# Editing a helical minibinder against the NAC domain of rice NAC23

A target threonine, set in a loop just after a glycine, lay at the middle of this site, with four side chains of the starting binder gathered around it. The target was the NAC domain of rice NAC domain-containing protein 23, and the binder was a helical minibinder of 94 residues. All structures and binding outcomes here came from computation, and none was measured.

Target sequence: MPPGFRFQPTDEQLVVDYLQRRTAAQPCVTPDITDIDVYNVDPWQLPAMAMYGSDHDRYFFTMAAREAQARRTTPSGFWKPTGTKKTIFVVAGGHEVPTAVKRRFVFYLGHHQPSGSNNNNKTSWIMHEYRLMNSPRAAVPSSSSVNRLPTDDLTEEMVLCRISNK

Starting binder: SERELRALRRKVESLLRKLSRLREKDDIKDVFASIINTLKDMALVKLGNRARKPKEKLDRLYDDYARRIEEARPSEYPRIVREFMRKVEEILAQ

A model of the two together, with the target as the first chain:
């Protein structure tokens, strides 16, 4: 990374320049964002896996279950949603178009306690998850696959994760 | 549609009843967020692409009341919750 360079994209840049392009199987802009299964590792392991980021932020692409079916557990804990869901608007044709949803999560150690507070296990790890509102089906036309698995159509989508420690 | 709006309104009313029984800071803030998210869904149904500013106003309402809960003593939670509930009821009446 060049001296003095800071990778600090806006929400619109993350959506347009990275998530939309990656979902369309197009090359992303520089710098590139690392692919990893974010939910298969604990958050303190992630900073060493990122190619680019700021001192506090690391960015990853992951293939994940669609929002309604998402389970956000890791080996040591779970990501709990916090705050409200934010709509990311992109300007197209002179109009603001709702394009993606951003959600914020805080990491907790241990197992989720459905009936009570999890404050004793709350960490300072934060994740923002970006998903396209109208994500294309997994079975894209340019695929050379001879198999049409139901999982490709309905079960997963590309997700962009921004992870930081407060 | 009117059917969607009635369903979303019933969801807000259910969340308000749940909210009145909560005592813990993070539980209260979680239900605040659920109510605000549901109100934003209602705005989207009513206004479509014109819902941006109403949705931003709702996010500011969440941020304000979540901050008030975070900074308050537990003895103040019932007052803050009642104020939040009143603002939600005003929005539902519009």

Binder helices 2 and 3 met the target loop G83, T84 and K85, and helix 3 also reached target strand residues T87, F89 and E96. Below, residues belong to the binder unless marked as the target's. Each mutant was made from, and compared with, the baseline, meaning the best design up to that point.

## Helices 2 and 3 across the target loop and strands

With E24G/N37D/N49S, computed binding went up sharply, and this mutant became the baseline. D37 on helix 2 did what the asparagine had done, resting against target T84 and K85 and hydrogen bonding to the latter's backbone. In the binder's loops, position 24 made no lasting contact and position 49 only grazed the target. These contacts did not explain the gain.

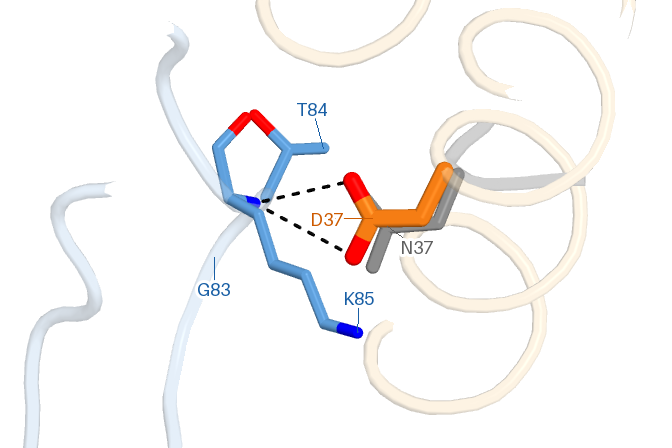
N37D beside target G83, T84 and K85, with the old side chain gray, the new one orange and target residues blue. Each close-up shows one of several predicted models, with close polar atoms joined by dashes; the text counts only contacts that most of the models share.

L22A/P54A/K55M sent computed binding up, and all three edits were carried forward. On helix 3, a lysine hydrogen bond to target T87 gave way to methionine packing against target T87 and F89. A flexible nonpolar chain plausibly suited that methyl group and aromatic ring, although the two alanines, which had no stable target contact, may also have contributed.

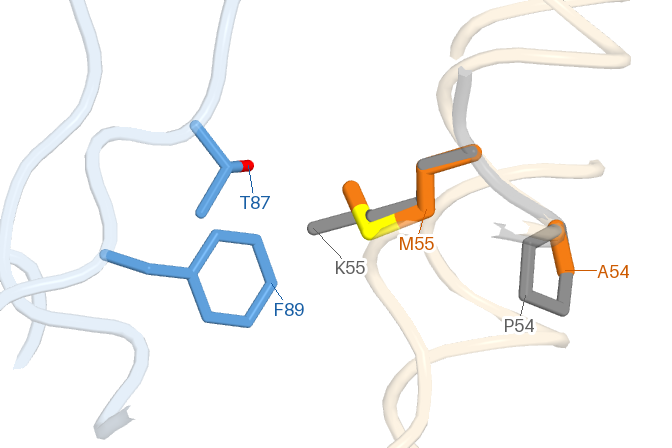
K55M and P54A, shown with target T87 and F89.

D26E/D37N/S49T left computed binding about level, so the baseline stayed. Positions 26 and 49 remained marginal, and N37 kept the aspartate's contacts, suggesting that a negative charge was unnecessary there.

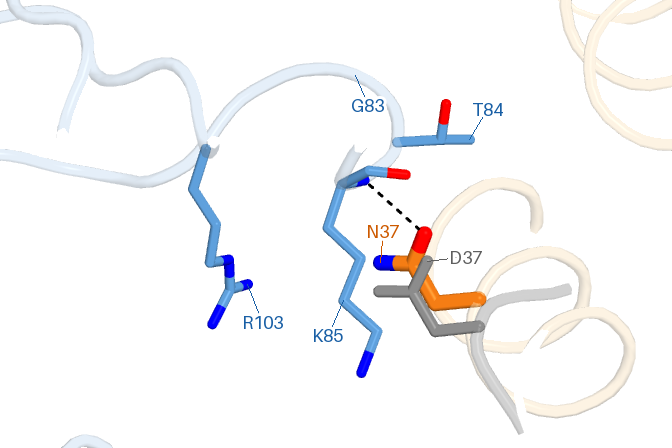
D37N with target G83, T84, K85 and R103.

For D27Y/I36Q/D59T, computed binding went down steeply, and the binder could not be placed reliably. In the baseline, D27 had been peripheral, while I36 packed against target T84 and D59 hydrogen bonded to it. Disturbing both partners of that threonine was a likely cause.

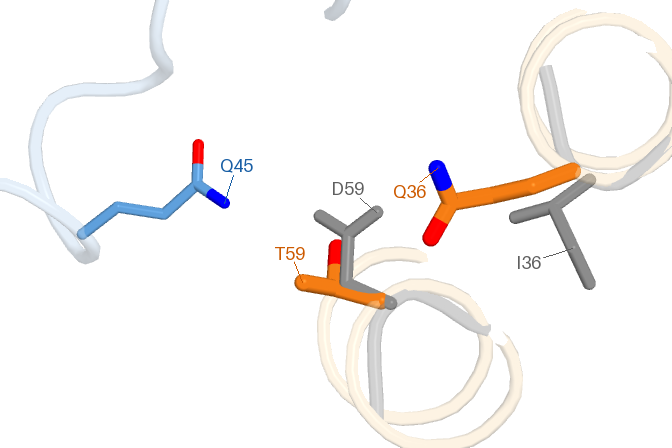
D59T and I36Q with target Q45, the old binder laid onto the new pose.

D37W/R52K/Y62N drove computed binding far down. K52 preserved the salt bridge to target E96, but W37 lost the backbone hydrogen bond to target K85, and N62 no longer covered target G83. Position 37, I36 and D59 all lost contacts with target T84, although A33 gained some. The bulky indole, the missing tyrosine ring or both may have unsettled the fit around the loop.

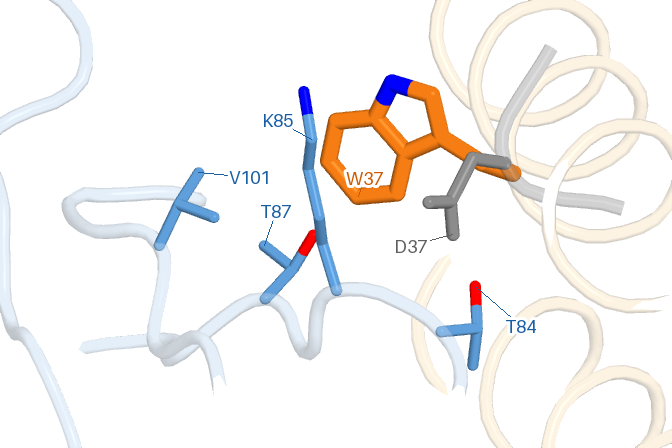
D37W among target T84, K85, T87 and V101.

## The loop at position 49 and the flanking helices

Computed binding hardly moved with D30E/S49W/M55S. The salt bridge from position 30 to target K80 disappeared, as did the methionine's packing. Meanwhile W49 lay against target H95 and V97, D26 took over the pairing with target K80, and D37 and L44 gained contacts. Either these gains offset the losses, or the lost contacts had mattered little.

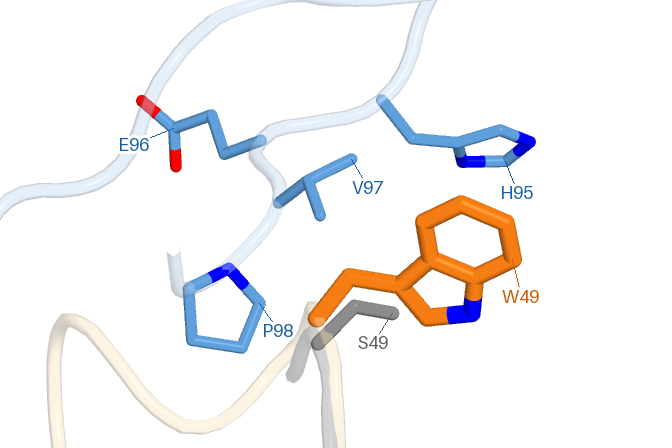
S49W alongside target H95, E96, V97 and P98.

D37N/S49T/R60K also made no appreciable difference to computed binding. T49 settled against target H95 and E96, a closer approach than the serine had made, while N37 preserved the loop contacts and position 60 stayed out of the interface. Extra contact at this edge brought no evident benefit.

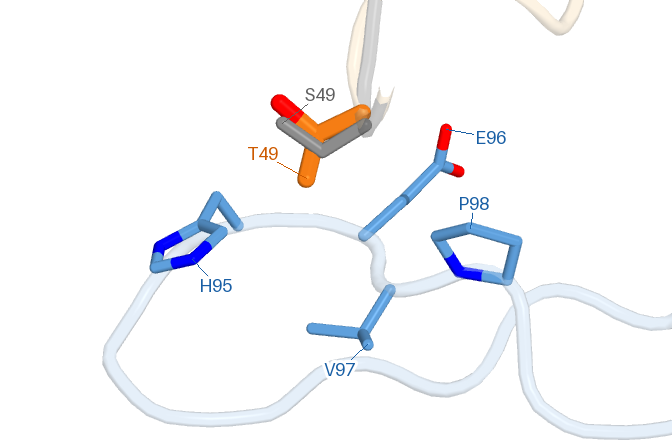
S49T next to target H95, E96, V97 and P98.

After D37N/R68K, computed binding was essentially unchanged. Neither side chain at 68 engaged the target, making this the cleanest comparison at 37. Aspartate and asparagine, nearly identical in shape, both hydrogen bonded to the backbone of target K85.

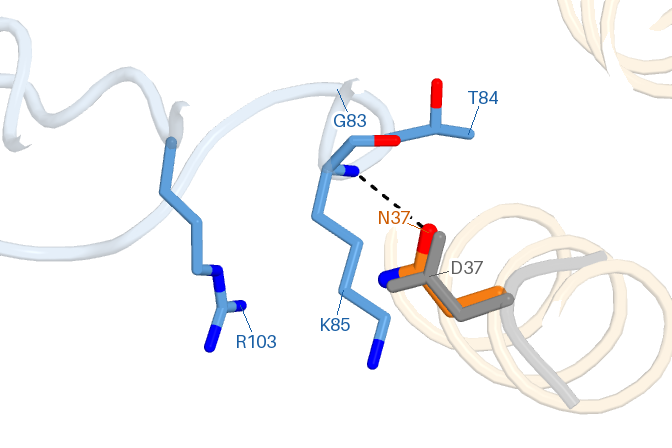
D37N facing target G83, T84, K85 and R103.

S49K/R52F/M55R took computed binding down a long way. F52 packed against target T87, F89 and P98 but could not replace the arginine's salt bridge to target E96. R55 traded nonpolar packing for a hydrogen bond to target T87, K49 found no partner, and the binder shifted. The lost charge pair may have mattered, though its effect was not isolated.

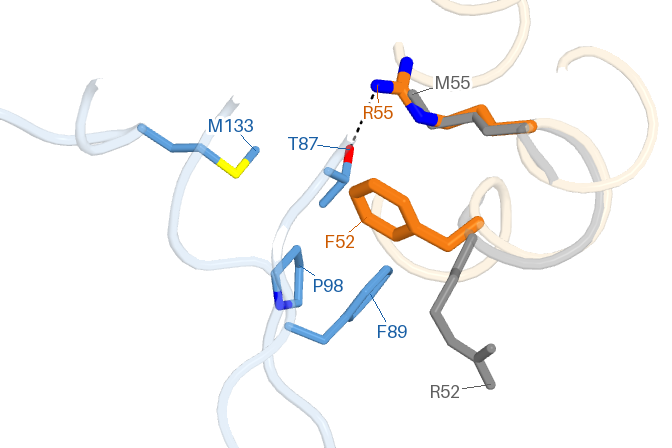
R52F and M55R with target T87, F89, P98 and M133, the old binder overlaid on the new pose.

With D26Q/L44F, computed binding probably went down. Position 26 still only brushed target K80 and N119, while F44 on helix 2 kept the leucine's contact with target P98 and added target M133. Those nonpolar neighbours seemed reasonable company for a ring, so the contacts offered no clear reason for a decline.

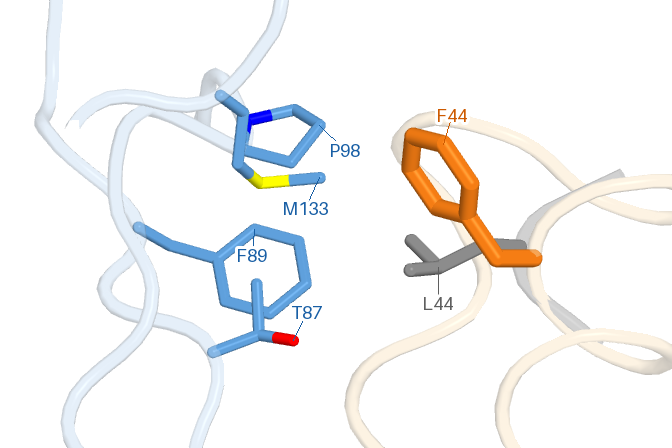
L44F near target T87, F89, P98 and M133.

Computed binding held steady for K11E/D37N/S49P. P49 leaned on target P98, N37 behaved as before, and position 11 on helix 1 had no target partner. The binder loop apparently tolerated even proline's restricted backbone.

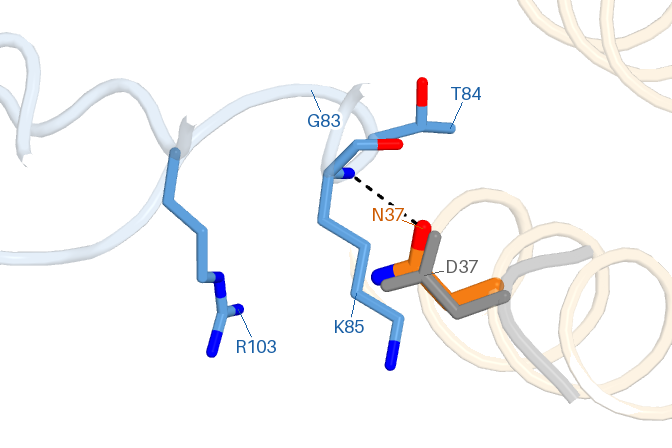
D37N set against target G83, T84, K85 and R103.

## Along helix 2 and around the target's glycine

K11H/D26Q/D30W produced no real change in computed binding. W30 gave up the salt bridge to target K80 and only skimmed target P81, while positions 11 and 26 stayed uninvolved or marginal. The bridge looked dispensable, though a new one between D37 and target R103 may have compensated.

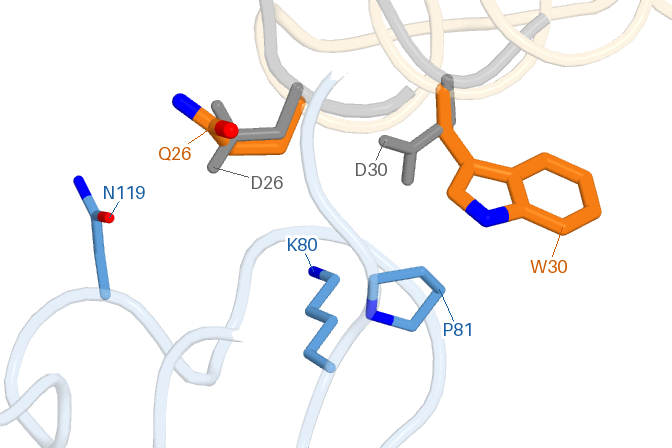
D26Q and D30W with target K80, P81 and N119.

Computed binding went down with D27K/D30E/Y62Q. K27 gained a hydrogen bond to target S115, E30 lost the pairing with target K80, and Q62 touched target T84 but no longer target G83. Since D30E had appeared in a neutral mutant, suspicion fell mainly on the tyrosine's removal. Glycine leaves the backbone exposed, offering a surface that a flat ring can cover.

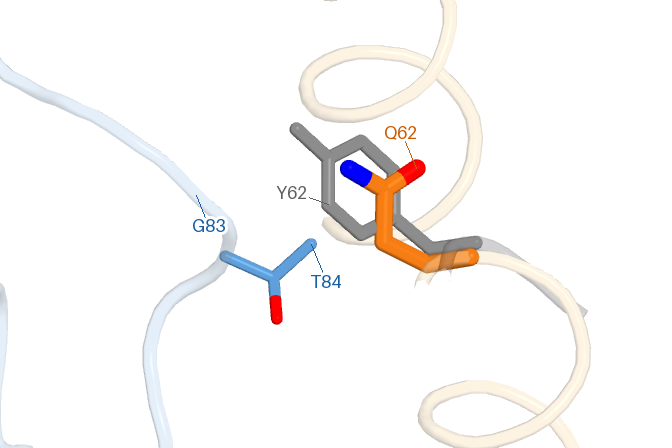
Y62Q beside target G83 and T84.

K11V/A33N brought computed binding down heavily. Position 11 again made no contact, which pointed to position 33. The alanine had sat lightly by target G83 and T84, whereas asparagine hydrogen bonded to the glycine's backbone, and D59 lost its packing against target K86. The larger polar side chain perhaps cost more in crowding and lost hydration than its new bond repaid.

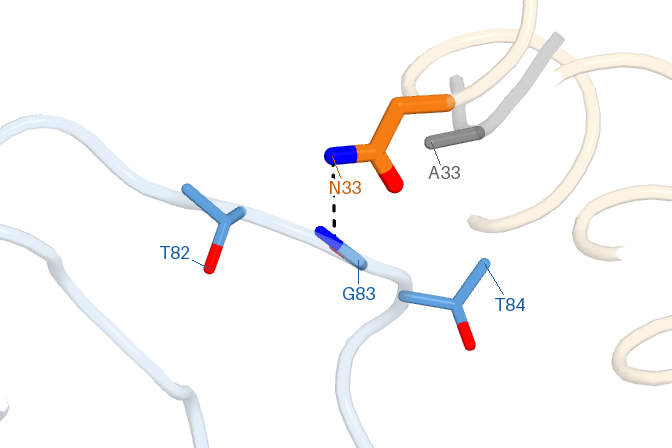
A33N with target T82, G83 and T84.

For D27S/D37E/K40Q, computed binding went down. E37 retained the loop contacts and added a salt bridge to target R103, and S27 gave up only faint contacts. Q40, however, lost the lysine's hydrogen bond to the backbone of target K85. Lysine's long reach and charged amine suit a backbone carbonyl, making that loss a plausible explanation.

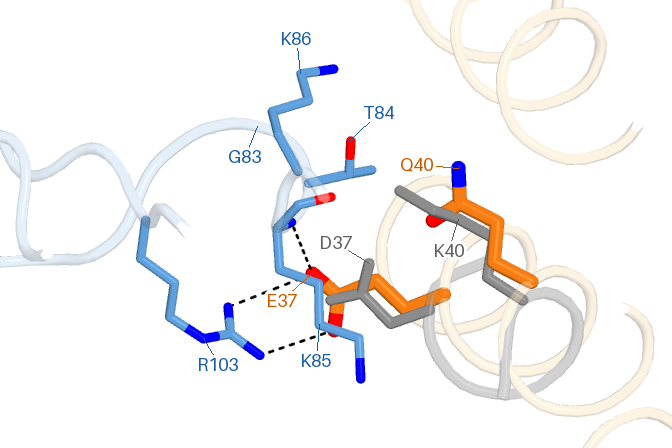
D37E and K40Q along target G83, T84, K85, K86 and R103.

I36Q/D37Q/S49I sent computed binding down sharply. No dependable complex emerged, so the new contacts could not be read. Both I36 and D37 had lain against target T84, and making one polar while lengthening the other may have spoiled that fit.

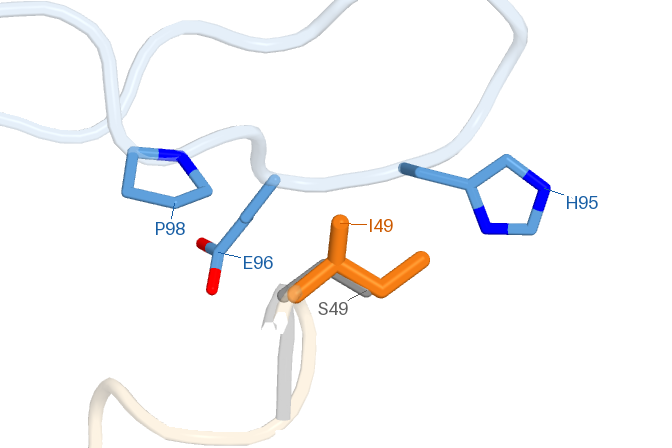
S49I with target H95, E96 and P98.

With A33Q/I36Q/D37T, computed binding again went far down, and the binder's placement was uncertain. All three original residues had faced target T84 from successive helical turns. Every mutant carrying I36Q had lost a reliable pose, which suggested a need for nonpolar packing there, although that edit never came alone.

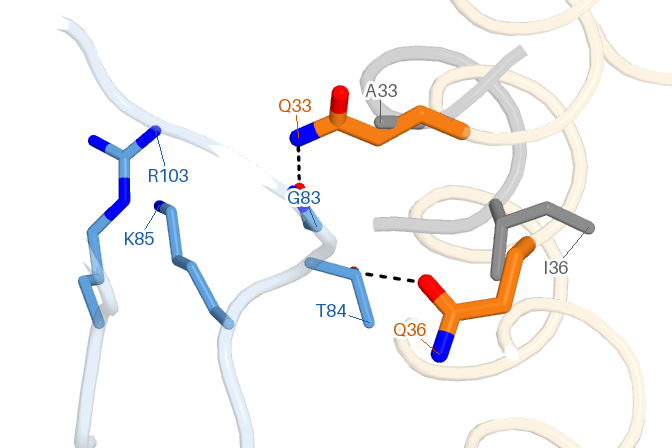
A33Q and I36Q shown with target G83, T84, K85 and R103.

## The edges of the interface

D27Q/D30V left computed binding much where it had been. Neither new side chain held on to the target, so the salt bridge to target K80 and the light touches on target S115 and G116 vanished at no apparent cost. Exposed charge pairs often contribute little because water competes for both partners.

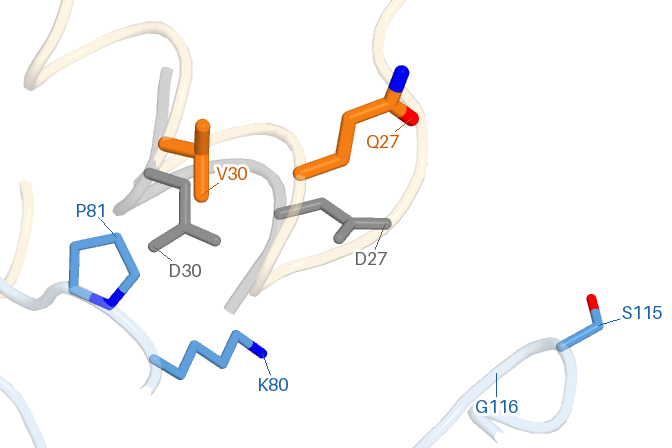
D30V and D27Q with target K80, P81, S115 and G116.

A51S/R73K nudged computed binding up slightly, and both edits were kept. S51 on helix 3 grazed target F89 as the alanine had, and loop position 73 made no stable contact. Elsewhere, D37 paired with target R103, and K40 hydrogen bonded to target T84 while approaching the like charge of target K86. Any benefit therefore seemed indirect.

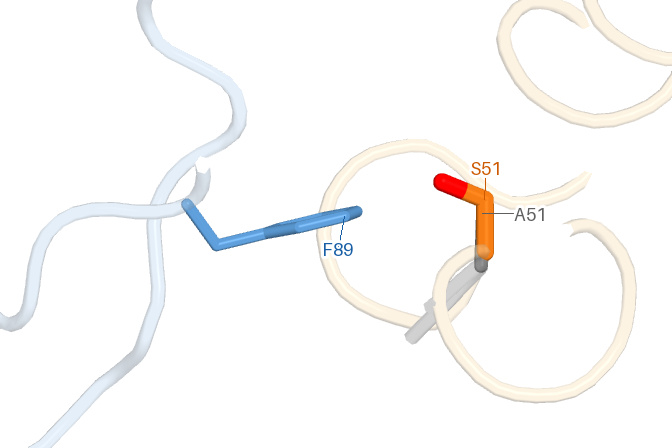
A51S next to target F89.

## The whole interface

The best design carried L22A/E24G/N37D/N49S/A51S/P54A/K55M/R73K. Its computed binding was far above that of the start, and its interface was predicted with confidence.

Final binder: SERELRALRRKVESLLRKLSRARGKDDIKDVFASIIDTLKDMALVKLGSRSRKAMEKLDRLYDDYARRIEEAKPSEYPRIVREFMRKVEEILAQ

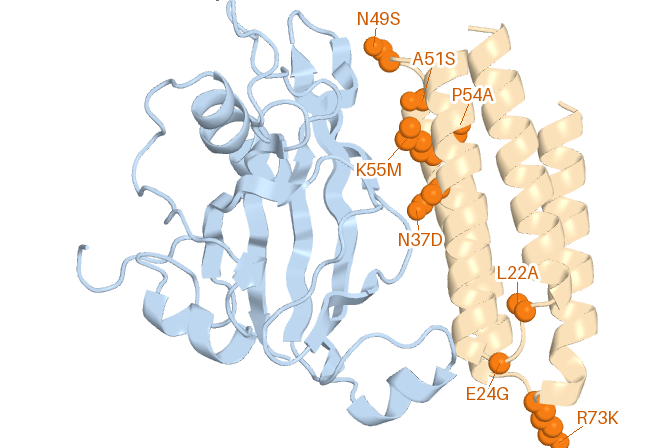
The final complex, with the target pale blue, the binder pale orange and side chains that differ from the start as orange spheres.

The predictions favored a close fit around target G83, T84 and K85, though most positions were judged from combined edits. That fit used a small A33, a nonpolar I36, an aromatic Y62, and hydrogen bonds from K40, D59 and either aspartate or asparagine at 37. On the strands, they favored a positive side chain at 52 facing target E96, with leucine at 44 and, less decisively, methionine at 55 covering the nonpolar surface around target F89 and P98.

Positions 26, 30 and 49 accepted varied chemistry. The edits to avoid, by these predictions, were those that enlarged 33, made 36 polar, put bulk at 37, shortened the reach of 40, or removed the charge at 52 or the ring at 62.